# Tracing side-chain swaps in a nanobody against YgiN

The target is quinol monooxygenase YgiN from Candidatus Kentron: MSVNVFVELKVKKDRLDEFKVFMEEQISAMVGREGFFSVTFTQSQDDPSMFFLLSAWDTEERCQEHREWRREKGDIDTFKEYLVEDPRRIVCNQIKHTENKGKQSG

The starting nanobody, numbered sequentially like the target, is: QVQLQESGGGLVQAGGSLRLSCKASGITSSIFSMTWYRQAPGKERELVALIYDNGRASTVDSVKGRFTISRDNVQNTVYLEMNNLKPEDTAVYYCNAALKKEDDSYWGQGTQVTVSS

Here is the predicted structure of the unmutated complex.
């Protein structure tokens, strides 16, 4: 069953720019991974220390496999050092996805 | 008390190279990362490169392929090798250190890099 994963991240205020660089590299490394569909990485306009990830996966197991692979590399530990508190993670079944494709990219 | 001292700045012609150094002293806990920033007159300070305690390094796209960050754990020193310098690289370069299990980070006083055309 296709899943969406929402992650809320509270980042140490002195590390925002470094965290953006770290996350952009982590996200770029996800391209081509089996069962990964997409990720959107966002920063709150009202509180710049708050970041959000919205990712889409083929199954929850594929997302879990990716998290375990990152843990074995030590990337989860590096990720946690940026945070004030543990991330809040919510896994959801996708009910409907719609895109407004009135204009083609490229 | 944690202190960071940058050195190696100066005047160089376009196309030239410089090596910046940042020596850390007074370290009381493990370093998480060391980062180089720069600030040109009238502009906001921007991240240039960073390196983690495990040696993983990153550079921003605007300097990728020209700048390399590295470290010497014996001397507690981080370097920024800058090659093929352009007038747009002119700025004060700052070193920043983040320690594990601390929220705050530490800044050096900066070193001037001037690239003439």
């Amino acid at each position: 069953m296709s899943v969406n994963v929402f992650v809320e991240l509270k980042v140490k205020k002195d590390r925002l720019d470094e965290f953006k660089v770290f996350m952009e590299e982590q996200i770029s490394a996800m391209v081509g991974r089996e069962g990964f569909f997409s990720v959107t990485f966002t920063q709150s306009q009202d509180d710049p220390s708050m970041f959000f990830l919205l990712s889409a996966w083929d199954t929850e197991e594929r997302c879990q496999e990716h998290r375990e692979w990152r843990r074995e590399k030590g990337d989860i530990d590096t990720f946690k050092e940026y945070l004030v508190e543990d991330p809040r993670r919510i896994v959801c079944n996708q009910i409907k996805h719609t895109e407004n494709k009135g204009k083609q990219s490229g | 008390q944690v202190q960071l001292q940058e050195s190696g700045g100066g005047l160089v012609q376009a196309g030239g190279s410089l090596r910046l150094s940042c020596k850390a002293s007074g370290i009381t806990s493990s370093i998480f990362s060391m980062t180089w920033y720069r600030q040109a007159p009238g502009k906001e300070r921007e991240l240039v490169a960073l390196i983690y305690d495990n040696g993983r390094a990153s550079t921003v796209d605007s300097v990728k392929g020209r700048f390399t960050i590295s470290r010497d754990n014996v001397q507690n020193t981080v370097y920024l090798e800058m090659n093929n310098l352009k007038p747009e690289d002119t700025a004060v370069y700052y070193c920043n250190a983040a320690l594990k299990k601390e929220d705050d980070s530490y800044w050096g006083q900066g070193t001037q890099v001037t690239v003439s055309s």

All structures and outcomes here are computed predictions, not measurements.

## Step 1: S105D

According to the prediction, S105D makes the binder far worse at holding the target than the starting design, our first reference. In CDR3, S105 hydrogen-bonds through its backbone to the target's D14. The variant cannot be placed reliably, perhaps because the two aspartates repel.

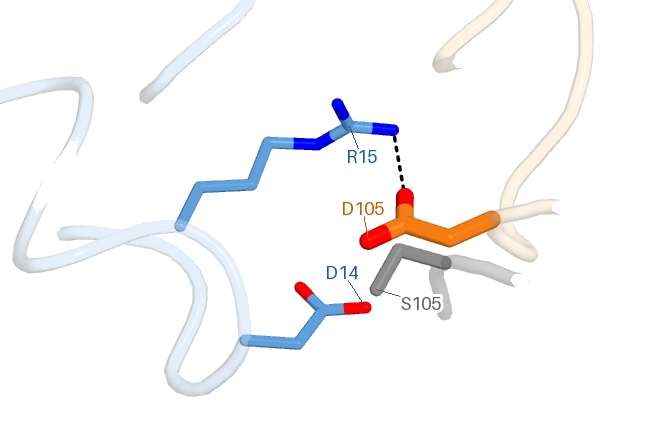
S105D near the target's D14 and R15, with the old side chain gray, the new one orange and target residues blue. Throughout, dashed lines are the polar contacts of just the one model drawn; the text goes by what most predictions agree on, which may be fewer bonds.

## Step 2: R56L

R56L may render the binder far less potent than the reference. In CDR2, R56 forms a salt bridge with the target's D75, despite the like charge of K73 nearby. Leucine cannot make that bridge, which may be why no dependable binding arrangement emerges.

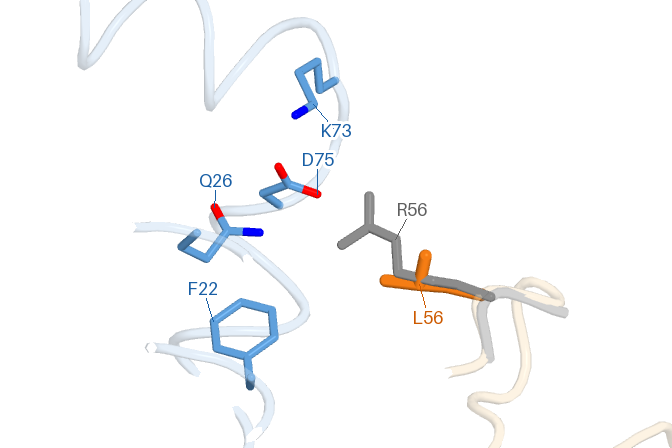
R56L with the target's F22, Q26, K73 and D75.

## Step 3: L50F, N96Q, D103F

Modeled together, L50F, N96Q and D103F appear to leave binding about unchanged. In CDR2, F50 rests against the target's E18 and V21, as leucine did. In CDR3, two marginal positions engage: Q96 hydrogen-bonds to the target's D14 backbone, and F103 lies against its K12, K13 and V84.

The binder's S33 gains a hydrogen bond to the target's E18 while framework residue Y37 loses one, so gains and losses may cancel. The reference stays.

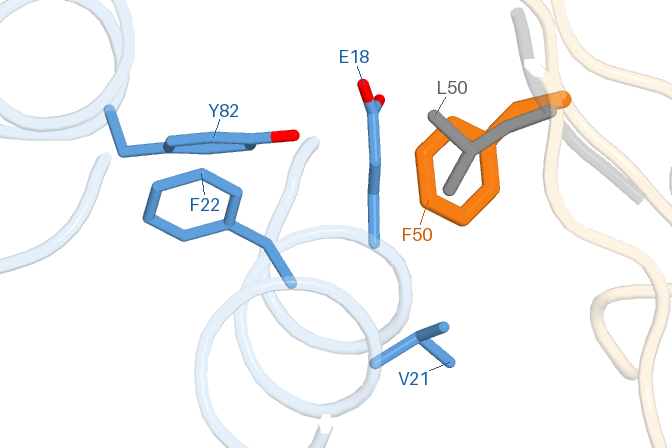
L50F with the target's E18, V21, F22 and Y82.

## Step 4: L99Y

L99Y is likely a setback for predicted binding. In CDR3, L99 makes a backbone hydrogen bond to the target's R15, whereas tyrosine holds no lasting contact. The backbone atoms are the same, so the larger side chain may be shifting the loop.

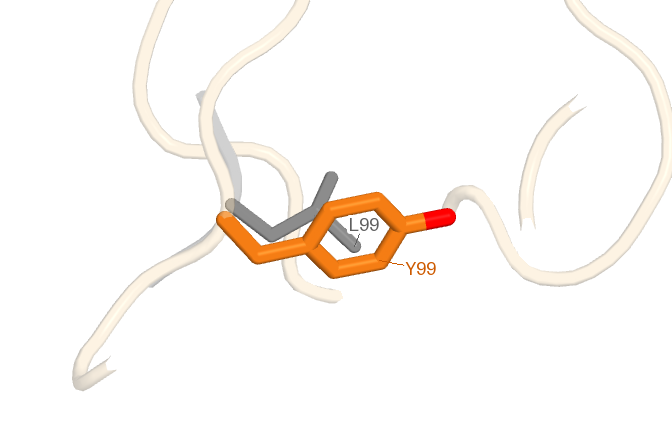
L99Y, with no target residue close enough to draw.

## Step 5: L50Y, E102T, S105E

The L50Y, E102T, S105E variant is predicted to bind far worse, and its placement is uncertain. The swaps alter the binder's contact with the target's E18 and V21 and two positions whose backbones bond to its K12, D14 and R15. Another acid at 105 recalls step 1, but no single swap can be blamed.

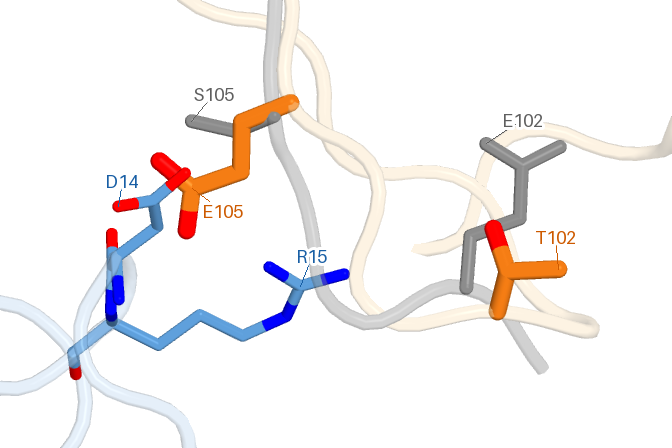
S105E and E102T, laid onto the reference's pose, with the target's D14 and R15.

## Step 6: D104I

As far as predicted binding goes, D104I is beneficial. In CDR3, D104 sits near the target's D14, acid beside acid. Isoleucine only grazes D14 and R15, so the gain probably comes from relieving repulsion. This variant becomes the reference.

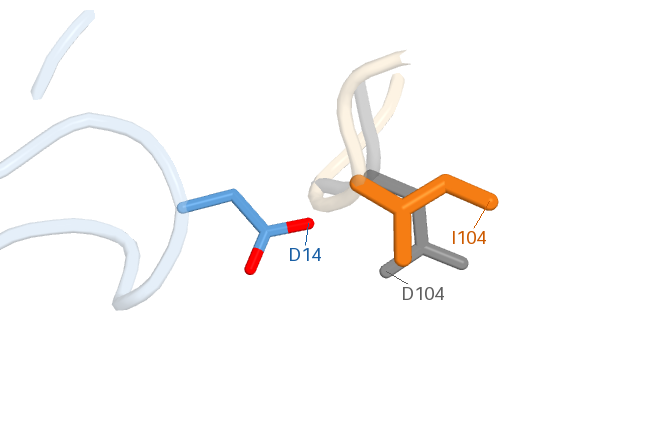
D104I beside the target's D14.

## Step 7: S105R

According to the prediction, S105R greatly weakens the binder's hold. Arginine leans on the target's D14 and forms a salt bridge with its E18, but the backbone bond to D14 disappears. The binder's Y37 and A98 also lose contact with the target's D17 and R15, respectively.

Either charge has now fared badly at 105, suggesting that local fit matters more than complementing the target's acids.

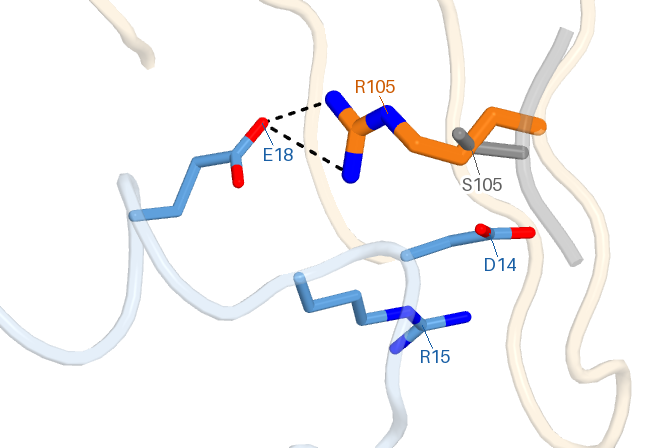
S105R with the target's D14, R15 and E18.

## Step 8: L50F, Y52H, S105N

L50F, Y52H and S105N together are expected to render the binder more potent than the reference. F50 keeps leucine's contacts with the target's E18 and V21 and reaches F22. Nearby in CDR2, H52 retains tyrosine's contact with the target's T78 and hydrogen bond to Y82, while also touching F22 and bonding to E18.

N105 preserves the backbone bond to the target's D14 and adds hydrogen bonds to that residue's backbone and to R15, as suits a small, neutral amide. Elsewhere, the binder's S33 replaces Y37 in bonding to E18, and its D103 forms a salt bridge with the target's K12. The credit cannot be divided, and all three swaps enter the reference.

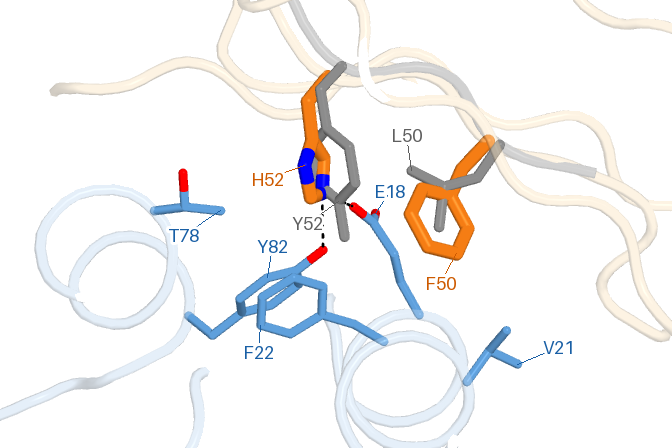
Y52H and L50F with the target's E18, V21, F22, T78 and Y82.

## Step 9: F32R, S33H, I104T

Modeled together, F32R, S33H and I104T appear to impair binding severely, leaving no trustworthy complex. In CDR1, F32 lies against the target's T78, E81 and Y82, and S33 bonds to its E18, while I104 in CDR3 only skims D14. Losing the aromatic ring or crowding the serine's site could each contribute.

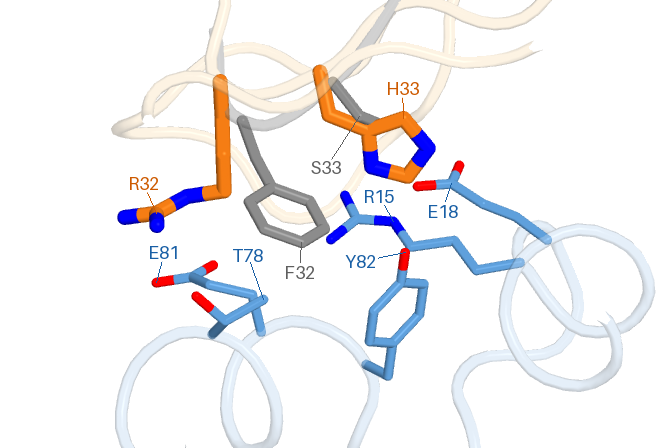
F32R and S33H, laid onto the reference's pose, with the target's R15, E18, T78, E81 and Y82.

## Step 10: K100R

K100R is likely a wash for predicted binding. In CDR3, both side chains rest against the target's E81, and arginine adds a salt bridge. Exposed ion pairs often gain little over contact with water, which may apply here. The reference keeps lysine.

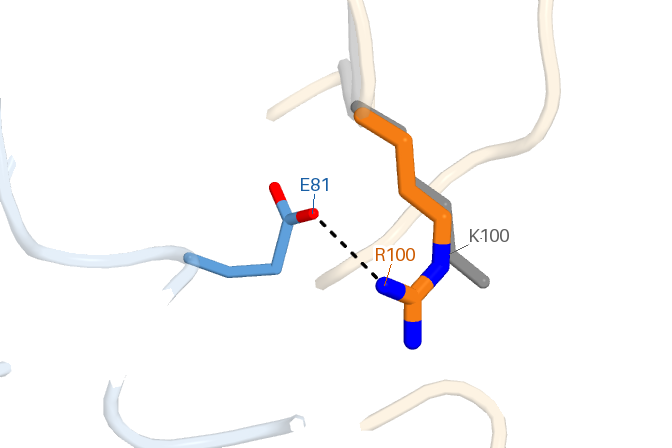
K100R beside the target's E81.

## Step 11: R56K, L99N, I104L

The R56K, L99N, I104L variant is predicted to bind worse. K56 keeps the salt bridge to the target's D75 but loses arginine's contact with F22, and it bonds to the backbone of K73 while sitting near that residue's positive charge. N99 moves its backbone bond from the target's R15 to K12, and L104 makes no stable contact.

The binder's F32, H52 and E102 also lose links to the target's T78, E18 and R15, respectively, so the cost may be spread widely.

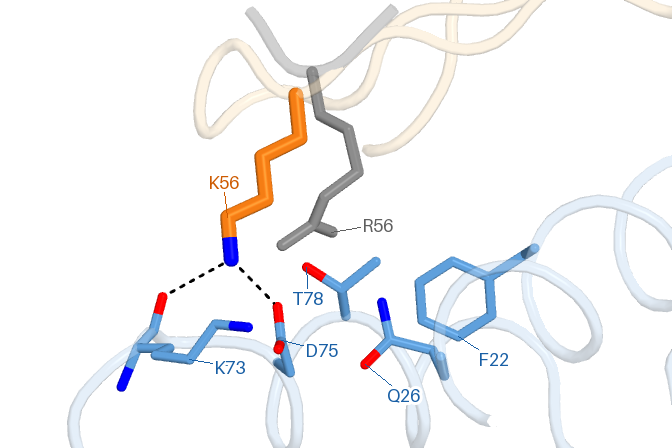
R56K with the target's F22, Q26, K73, D75 and T78.

## Step 12: D103E

As far as predicted binding goes, D103E is neutral. The longer acid still touches the target's K12 but loses the salt bridge, which apparently contributes little. The reference keeps aspartate.

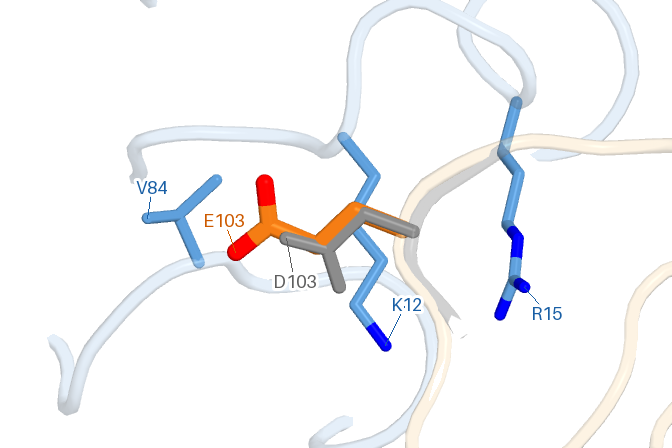
D103E with the target's K12, R15 and V84.

## Step 13: D103K

According to the prediction, D103K makes the binder no better or worse at holding the target. Lysine gives up the bridge to the target's K12 and merely brushes K12, D14 and V84. Since even reversing the charge is tolerated, 103 looks peripheral. The reference is unchanged.

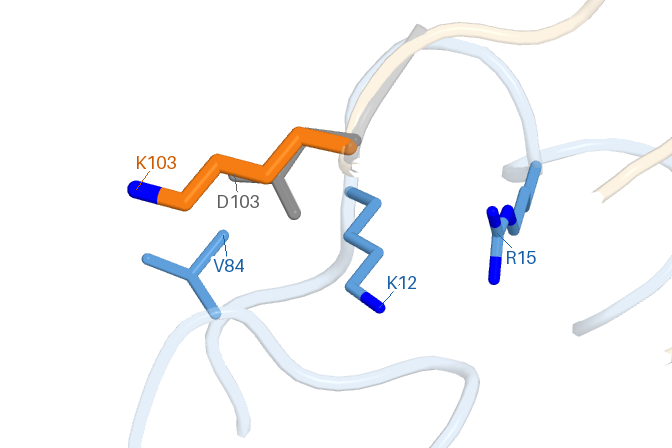
D103K with the target's K12, R15 and V84.

## Step 14: S33E

S33E may render the binder far less potent than the reference, and the prediction finds no convincing fit. S33 hydrogen-bonds to the target's E18, and glutamate would bring both bulk and a like charge to that spot. With step 9, this suggests the position needs a small, neutral residue.

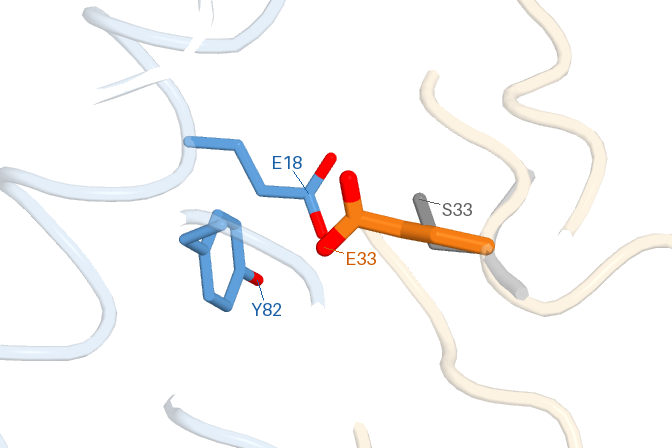
S33E, laid onto the reference's pose, with the target's E18 and Y82.

## Step 15: A98V, L99W, E102Q

Modeled together, A98V, L99W and E102Q in CDR3 appear to impair binding greatly. V98 still touches the target's R15, but W99 and Q102 both lose their backbone bonds to it. The binder's D103 also parts from the target's K12. A large ring at 99 again accompanies a looser hold on R15, though the other swaps may share responsibility.

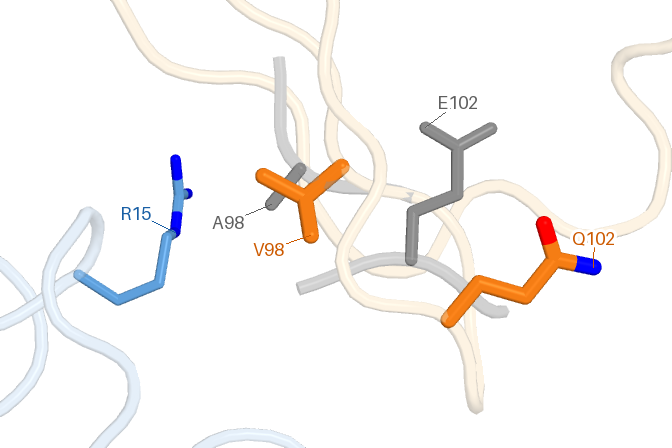
E102Q and A98V beside the target's R15.

## Step 16: F50H

F50H is likely a setback for predicted binding. Histidine stays against the target's E18 and gains a hydrogen bond to Y82, but leaves V21 and F22. The binder's S33, T35 and H52 stop bonding to E18, though Y37 resumes. A nonpolar side chain seems better suited to covering this patch and supporting the neighboring bonds.

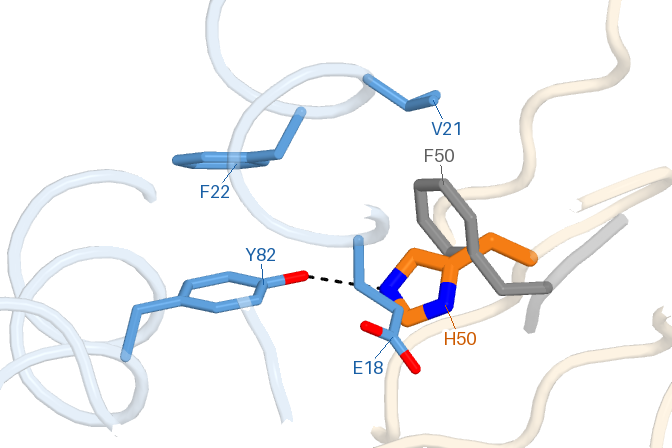
F50H with the target's E18, V21, F22 and Y82.

## Step 17: H52Q, L99N, I104K

The H52Q, L99N, I104K variant is predicted to bind far worse. Q52 still touches the target's F22 and T78 and bonds to Y82, but loses histidine's bond to E18. N99 loses the backbone bond to the target's R15, and K104 finds no lasting partner. The backbone bonds from the binder's E102 and N105 also go, suggesting a displaced CDR3, though no swap is isolated.

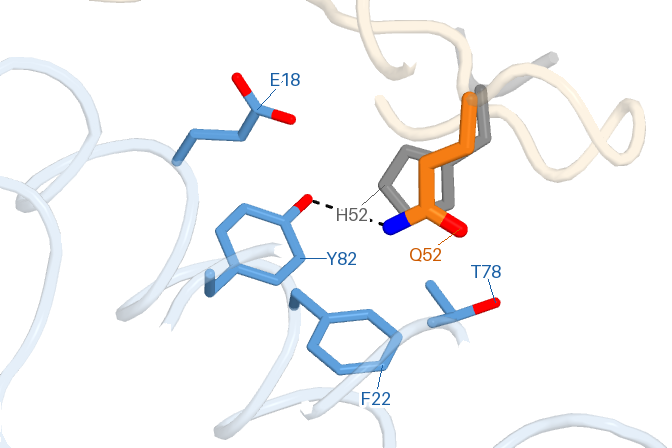
H52Q with the target's E18, F22, T78 and Y82.

## What this target wants from a binder

The best design is the reference from step 8, carrying L50F, Y52H, D104I and S105N. It is predicted to bind far better than the start, with a confidently modeled interface.

Its sequence is: QVQLQESGGGLVQAGGSLRLSCKASGITSSIFSMTWYRQAPGKERELVAFIHDNGRASTVDSVKGRFTISRDNVQNTVYLEMNNLKPEDTAVYYCNAALKKEDINYWGQGTQVTVSS

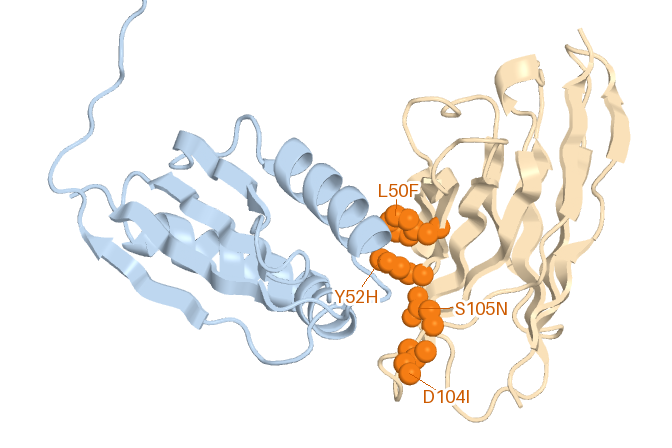
The final complex, with the target pale blue, the binder pale orange and side chains that differ from the start as orange spheres.

Against the target's helices, the predictions favor nonpolar cover from the binder's F32 over T78, E81 and Y82, and from F50 over V21 and F22. They favor neutral hydrogen-bonding groups around the target's E18, supplied by the binder's S33, T35 and H52, and arginine at 56 facing the target's D75. Framework residues Y37 and L47 rest against the target's D17, and S58 bonds to its E25.

Along the target's loop at D14 and R15, the predictions favor preserving the backbone bonds from the binder's L99, E102 and N105, with an uncharged isoleucine at 104. Position 103 tolerates either charge, and 100 takes lysine or arginine. They argue against acids at 33 and 104, either charge at 105, histidine at 50, leucine at 56 and large rings at 99. An added salt bridge alone brings no predicted gain at the positions tried.